Binder design against a HypC/HybG/HupF family chaperone

The target is a bacterial HypC/HybG/HupF family hydrogenase formation chaperone.

Target sequence: MCLAIPSRVVEIDEVSKTAVVETFGVKRKVSTMLLNEPLQVGDYVLIHVGFAMEKIDPEEAKKTLELFKELFPEEFEDTSGTVSNGNKR

Starting minibinder sequence: SMRRILERDFDVEIRRADREGPLSLNDVLFFILHISFMMFMMALEEGSRRGLRRTRRFLREGRRIARERAAENGGRLSREDLRELKELFREVLQ

Co-folded model of the target and the binder:
Amino acid sequence: MCLAIPSRVVEIDEVSKTAVVETFGVKRKVSTMLLNEPLQVGDYVLIHVGFAMEKIDPEEAKKTLELFKELFPEEFEDTSGTVSNGNKR
Amino acid sequence: SMRRILERDFDVEIRRADREGPLSLNDVLFFILHISFMMFMMALEEGSRRGLRRTRRFLREGRRIARERAAENGGRLSREDLRELKELFREVLQ
């Protein structure tokens, strides 16, 4: 079992060997020094405390992150903010 | 154990704050997501509703604490704030 959170790559800096990754809208700069493969914006990677550990299948990452979001919906309300008129009933 | 591994992850972040100074709110929110996601994966593996309730509690309270402490300190969190989050983690798992 991998002890790491999936994140999407949003920026890459090849000179410093870092990337900015994002999970649920929260961004963090991480080191890419442990990755062996070329990285592209939009790739999904497993993150462990400051390091990108490996690239992972985007479908698997999205599936797991979606389940997490579904189980804790109050923490991720921005997906259905279009209808607020029904909230007080 | 997962609990022991995650406590070590807290210690890594605490040492980082000690070495580099207070961490940004985004860094701490990302860390809270990391801990919560690992707790969630464990709860799923075990089929544990209690594990899911613990995850929800940590995620909700941890983010609340982080935002409050950052608001009191210019958007940044100290090692003592991270220690407070670690204590919350321990309490949630009791």

All structures and changes in binding described here are computed predictions, not measurements.

1. How does S36W/M38Q, made in the starting design, affect complex formation? Result: Complex formation is predicted to be strongly disfavoured. In the binder's second helix, Ser36 rests against target Phe68, and Met38 against target Leu3 and Ala4. The mutant cannot be placed reliably on the target, so its contacts are unknown. A bulky tryptophan may crowd the interface, or a polar glutamine may suit the nonpolar patch poorly. The starting design remains the incumbent.

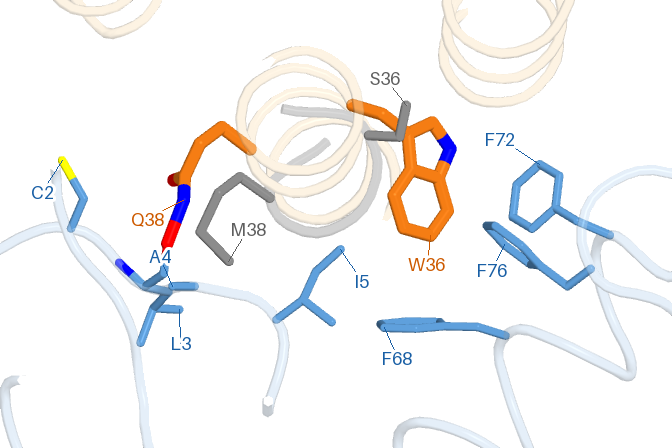
S36W/M38Q near target Leu3, Ala4 and Phe68, with old side chains gray, new ones orange and target residues blue. Here and below, any dashes link polar atoms that lie close in one sampled model; the discussion ignores those that don't recur across predictions.

2. What happens to binding when the binder carries H34R/F37I? Result: Binding is predicted to deteriorate sharply. In helix 2, His34 only grazes the target, while Phe37 lies against target Ile5, Pro6, Thr64, Leu65 and Phe68. No trustworthy model of the mutant complex emerges. Isoleucine may fail to fill the ring's space, and arginine may be too long and charged for its largely nonpolar surroundings.

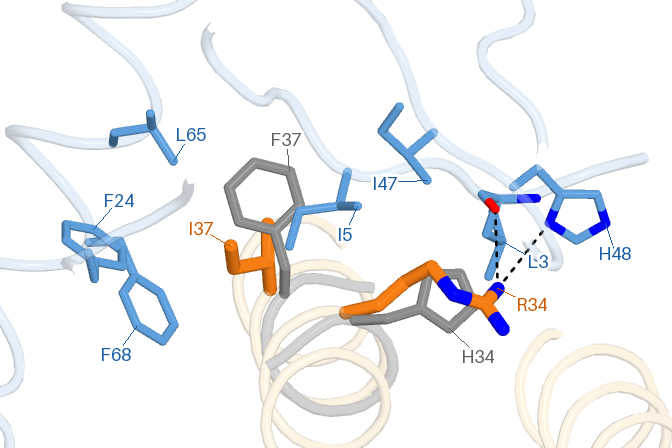
H34R/F37I with target Leu3, Ile5, His48, Leu65 and Phe68.

3. What is the expected affinity change for the D9L/V12F mutant? Result: A predicted decrease. Asp9, in binder helix 1, hydrogen-bonds to target His48 and leans on that residue and Val49. Leucine cannot form the bond and hardly reaches either one. Binder Phe12 meets Val49 just as valine does. A new hydrogen bond from binder His34 to the target Leu3 backbone apparently does not make up for the losses.

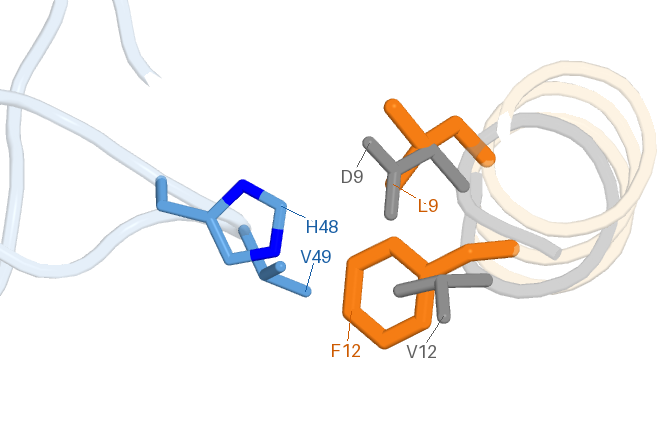
D9L/V12F beside target His48 and Val49.

4. Would swapping the incumbent for the F37L/T55N mutant improve the design? Result: No, a large setback is predicted. Binder Leu37 retains target Ile5, Leu65 and Phe68 but gives up Pro6 and Thr64, and binder Met41 also parts from Thr64. In helix 3, Asn55 keeps threonine's contact with target Phe72. Poorer filling at position 37 is a plausible cause, although the two edits are not tested separately.

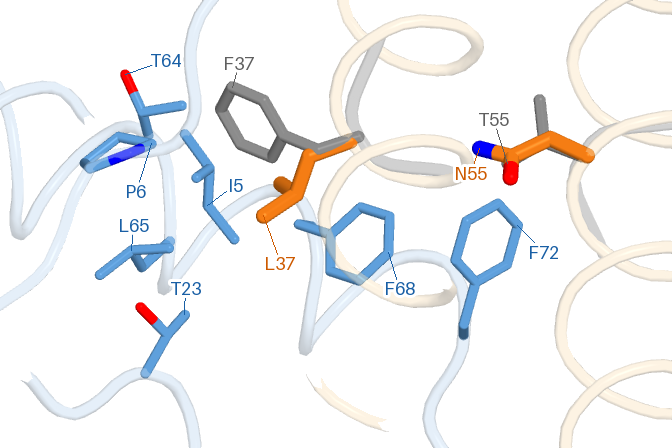
F37L/T55N with target Ile5, Pro6, Thr64, Phe68 and Phe72.

5. Is D27T/L33A bad news for binding? Result: Yes, it is predicted to be very bad news. Binder Leu33, in helix 2, nestles among target Phe24, Val26 and Phe76, whereas alanine merely brushes target Ile5. Binder position 27 only skims target Arg28 with either side chain. Uncovering the hydrophobic patch probably hurts, and removing a negative charge near the arginine may add to the cost.

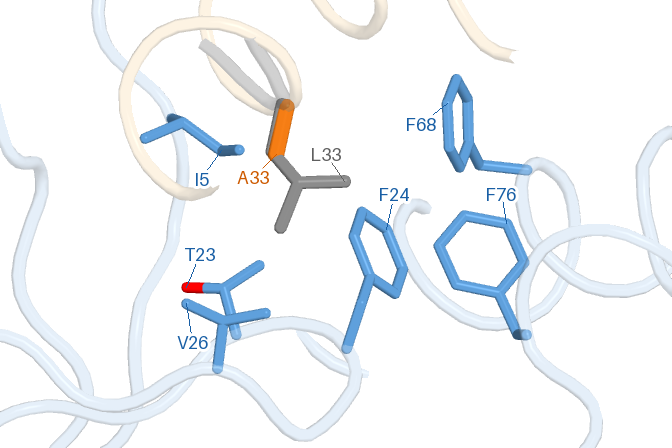
L33A with target Ile5, Phe24, Val26 and Phe76.

6. Is the D9T/M38P mutant predicted to bind the target more strongly? Result: No, it is predicted to bind far more weakly. Binder Thr9 lacks aspartate's hydrogen bond to target His48. Binder Pro38 still meets target Leu3 but, unlike methionine, misses Ala4. Proline also cannot donate a backbone hydrogen bond, so it may destabilize helix 2.

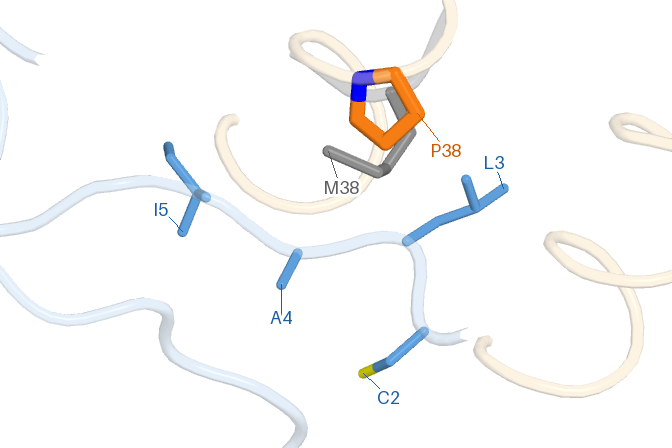
M38P beside target Cys2, Leu3, Ala4 and Ile5.

7. How does H34S/F40M affect complex formation? Result: Complex formation is predicted to be favoured. In helix 2, Ser34 settles against target Ile5, which histidine only grazes. Met40 keeps the ring's contacts with target Phe68, Leu71 and Phe72 but releases Leu67. Binder Leu44 now reaches Leu71, while some packing elsewhere lapses. A smaller residue at 34 and a more flexible one at 40 may let the helix seat better, though neither can be credited alone. Both edits are carried forward in the new incumbent.

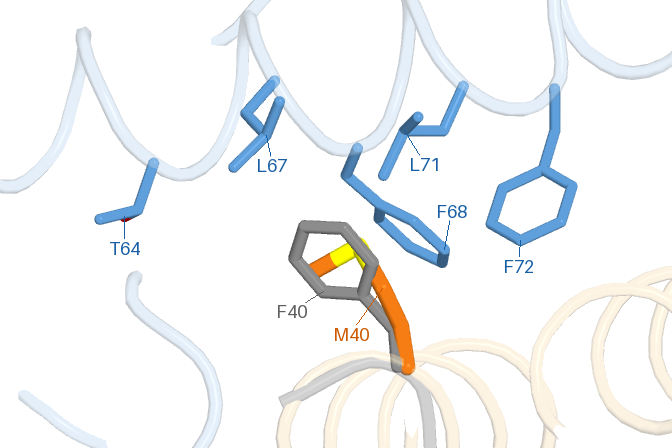
F40M with target Leu67, Phe68, Leu71 and Phe72.

8. What happens to binding when the incumbent carries D9N/F30M? Result: Binding is predicted to deteriorate. Binder Phe30, in helix 2, spans target Ile5, Val21, Val26, Arg28 and Ile47. Methionine keeps Val26 and Arg28 and adds Thr23, but leaves the others. Binder Asn9 holds no lasting contact, so the bond to target His48 disappears too. Either loss could account for the decline.

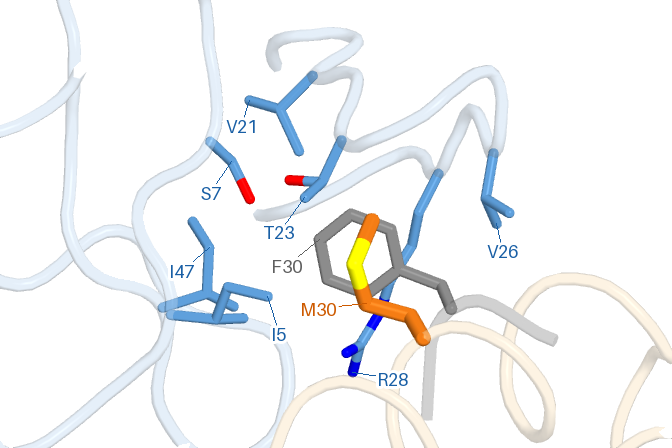
F30M with target Ile5, Val21, Thr23, Val26, Arg28 and Ile47.

9. What is the expected affinity change for the L33A/R56A mutant? Result: A large predicted decrease. In the incumbent, Leu33 touches target Val26 and Phe76, and alanine reaches neither. In helix 3, Ala56 preserves arginine's contact with target Phe72. L33A has now fared badly alongside different partners, which suggests that position 33 needs hydrophobic bulk.

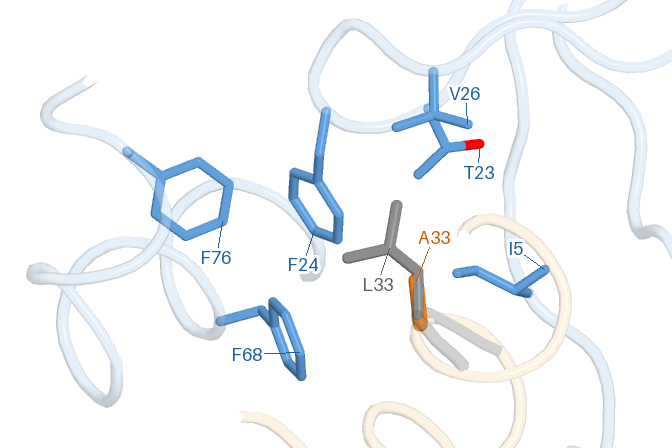
L33A near target Phe24, Val26, Phe68 and Phe76.

10. Would swapping the incumbent for the D9N/F37Y mutant improve the design? Result: No, a setback is predicted. Binder Tyr37 keeps phenylalanine's contacts and adds target Ala4. Binder Asn9, however, loses the hydrogen bond to target His48, and binder Ile5 slips off target Leu3. Because asparagine resembles aspartate in shape, the charge at position 9 may matter, though a penalty for burying tyrosine's hydroxyl is also possible.

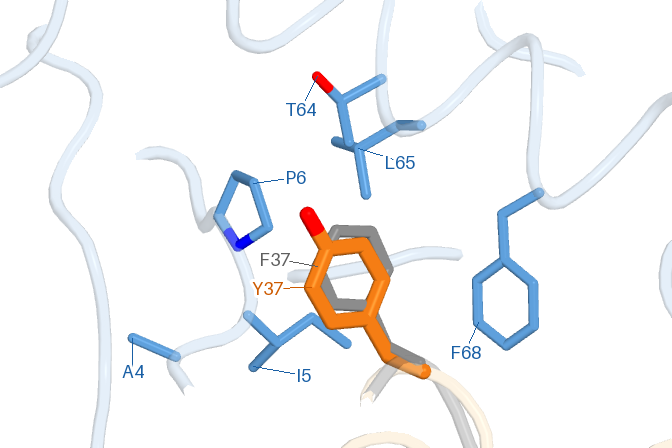
F37Y with target Ala4, Ile5, Pro6, Thr64 and Phe68.

11. Is L33K/R63K bad news for binding? Result: Yes, the prediction is much worse. In binder helix 3, Lys63 reproduces arginine's salt bridge and backbone hydrogen bond with target Glu75. Binder Lys33 keeps target Phe76 but loses Val26, and binder Phe30 loses target Val21. New hydrogen bonds elsewhere do not rescue the mutant. Placing a charge in the hydrophobic patch around position 33 is the likelier problem.

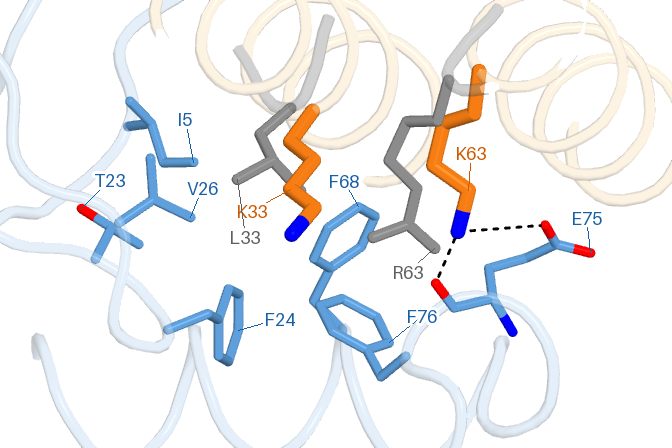
L33K/R63K with target Phe24, Val26, Glu75 and Phe76.

12. Is the D9E/M40F mutant predicted to bind more strongly? Result: No, its computed binding is far weaker. Binder Glu9 abandons target His48 and Val49 for Leu3. Restoring Phe40 regains target Leu67, but binder Val12, Ser34 and Ser36 all lose packing. Charge alone thus seems insufficient at position 9, where length may also count, although undoing F40M could share the blame.

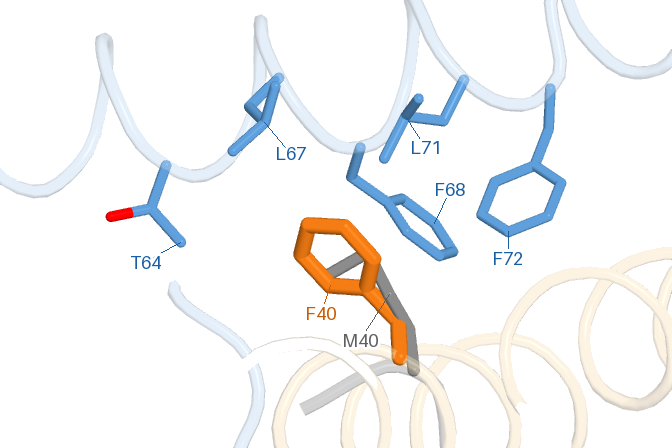
M40F with target Leu67, Phe68, Leu71 and Phe72.

13. How does D9V/F30W affect complex formation? Result: Complex formation is predicted to be heavily disfavoured. Binder Val9 loses target His48 and Val49, leaving only a faint touch on Met1. Binder Trp30 keeps most of phenylalanine's partners but misses target Val21, so the larger ring buys no extra reach. The missing hydrogen bond, an awkward ring fit or both may be responsible.

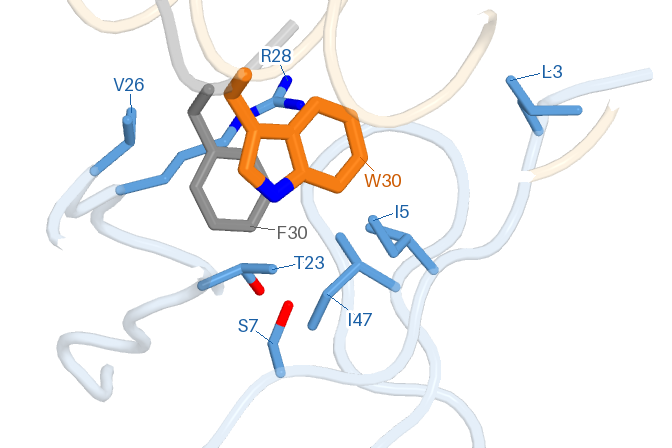
F30W with target Ile5, Val26, Arg28 and Ile47.

14. What happens to binding when the incumbent carries V12A/E13Q? Result: Binding is expected to deteriorate greatly. In helix 1, Val12 rests on target Val49 and Glu13 forms a salt bridge with target Arg28. Neither the short alanine nor the neutral glutamine stays in contact, and binder Asp9 loses its packing against target His48 and Val49. Together, the edits seem to loosen this helix from the target.

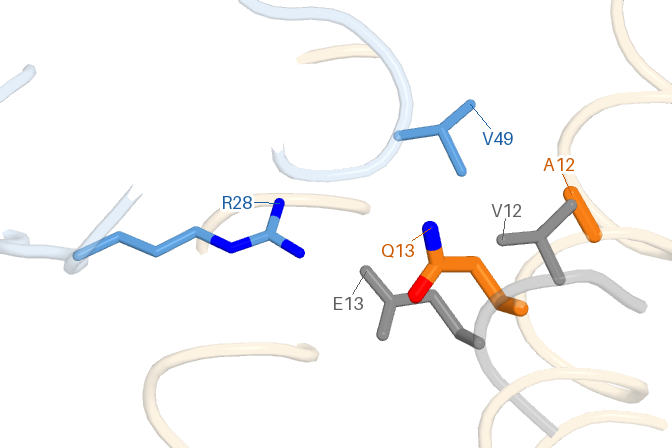
V12A/E13Q beside target Arg28 and Val49.

15. What is the expected affinity change for the M2F/N26D mutant? Result: A predicted increase. In the incumbent's first helix, Met2 has no lasting partner, whereas Phe2 lies against target Leu3. In helix 2, Asp26 skims target Val26 and Lys27 as asparagine does, and also brushes Arg89. Binder Arg56 and Arg63 gain hydrogen bonds to the backbones of target Leu71 and Arg89, respectively, while binder Leu33 and Leu59 release target Phe76. The new ring contact, a negative charge near basic residues or both may help. Both edits are carried forward in the new incumbent.

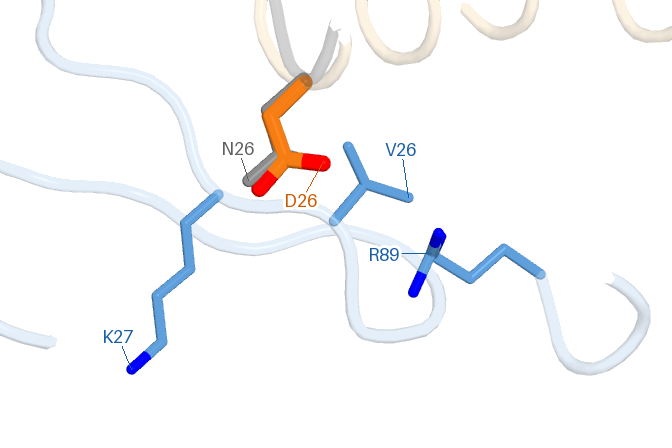
N26D with target Val26, Lys27 and Arg89.

16. Would swapping the incumbent for the E13A/M40I mutant improve the design? Result: No, a major setback is predicted. Binder Ala13 cannot form the salt bridge to target Arg28. Along the same helix, Phe2 leaves target Leu3, and Asp9 and Arg16 lose their hold on target Val49. Binder Ile40 keeps methionine's partners, target Phe68, Leu71 and Phe72. The contacts point to the lost charge pair, though the branched isoleucine could also contribute.

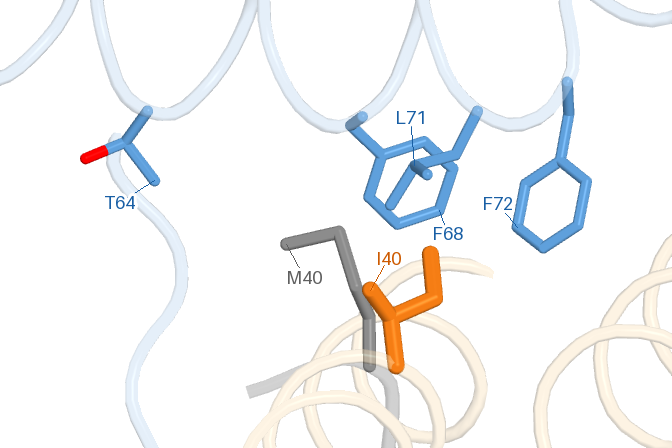
M40I with target Thr64, Phe68, Leu71 and Phe72.

The best design overall carries M2F/N26D/H34S/F40M. It is predicted to bind far better than the starting design, and its interface is modelled with confidence.

Final sequence: SFRRILERDFDVEIRRADREGPLSLDDVLFFILSISFMMMMMALEEGSRRGLRRTRRFLREGRRIARERAAENGGRLSREDLRELKELFREVLQ

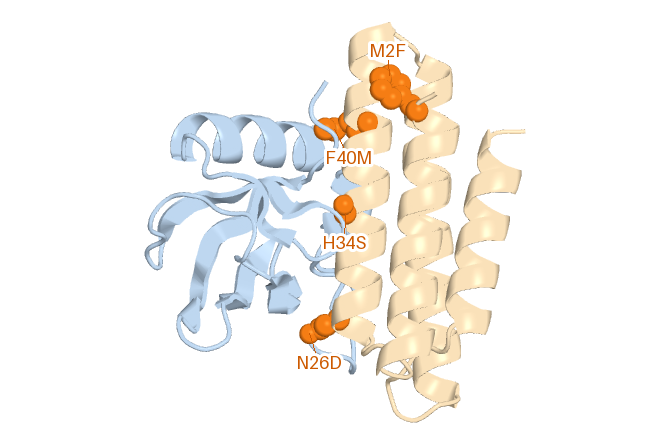
The final complex, with the target pale blue, the binder pale orange and the M2F/N26D/H34S/F40M side chains as orange spheres.

What does this target want from a binder? Every mutant pairs two edits, so preferences at single positions are inferences. The predictions favour a hydrophobic face on binder helix 2. Phe30 covers the target's strands, Leu33 meets target Phe24 and Val26, and Phe37 bridges target Ile5 and Pro6 to the helix bearing Phe68. Binder Met38 covers target Leu3 and Ala4. A small Ser34 is favoured together with a flexible Met40, which faces target Phe68, Leu71 and Phe72.

Around this core, the predictions favour well-placed charges. Binder helix 1 supplies a short acidic Asp9 for target His48, Glu13 for target Arg28 and a nonpolar Val12 for target Val49. Helix 3 offers Leu59 to the target's aromatic residues and a basic Arg63 to target Glu75. At the margins, binder Phe2 and Asp26 are favoured as a pair.

The predictions argue against replacing binder Asp9, even with asparagine or glutamate, neutralizing Glu13, shrinking or charging Leu33, and exchanging Phe30 or Phe37. Mutants with bulky residues at 34 or 36, or with glutamine or proline at 38, also fare poorly.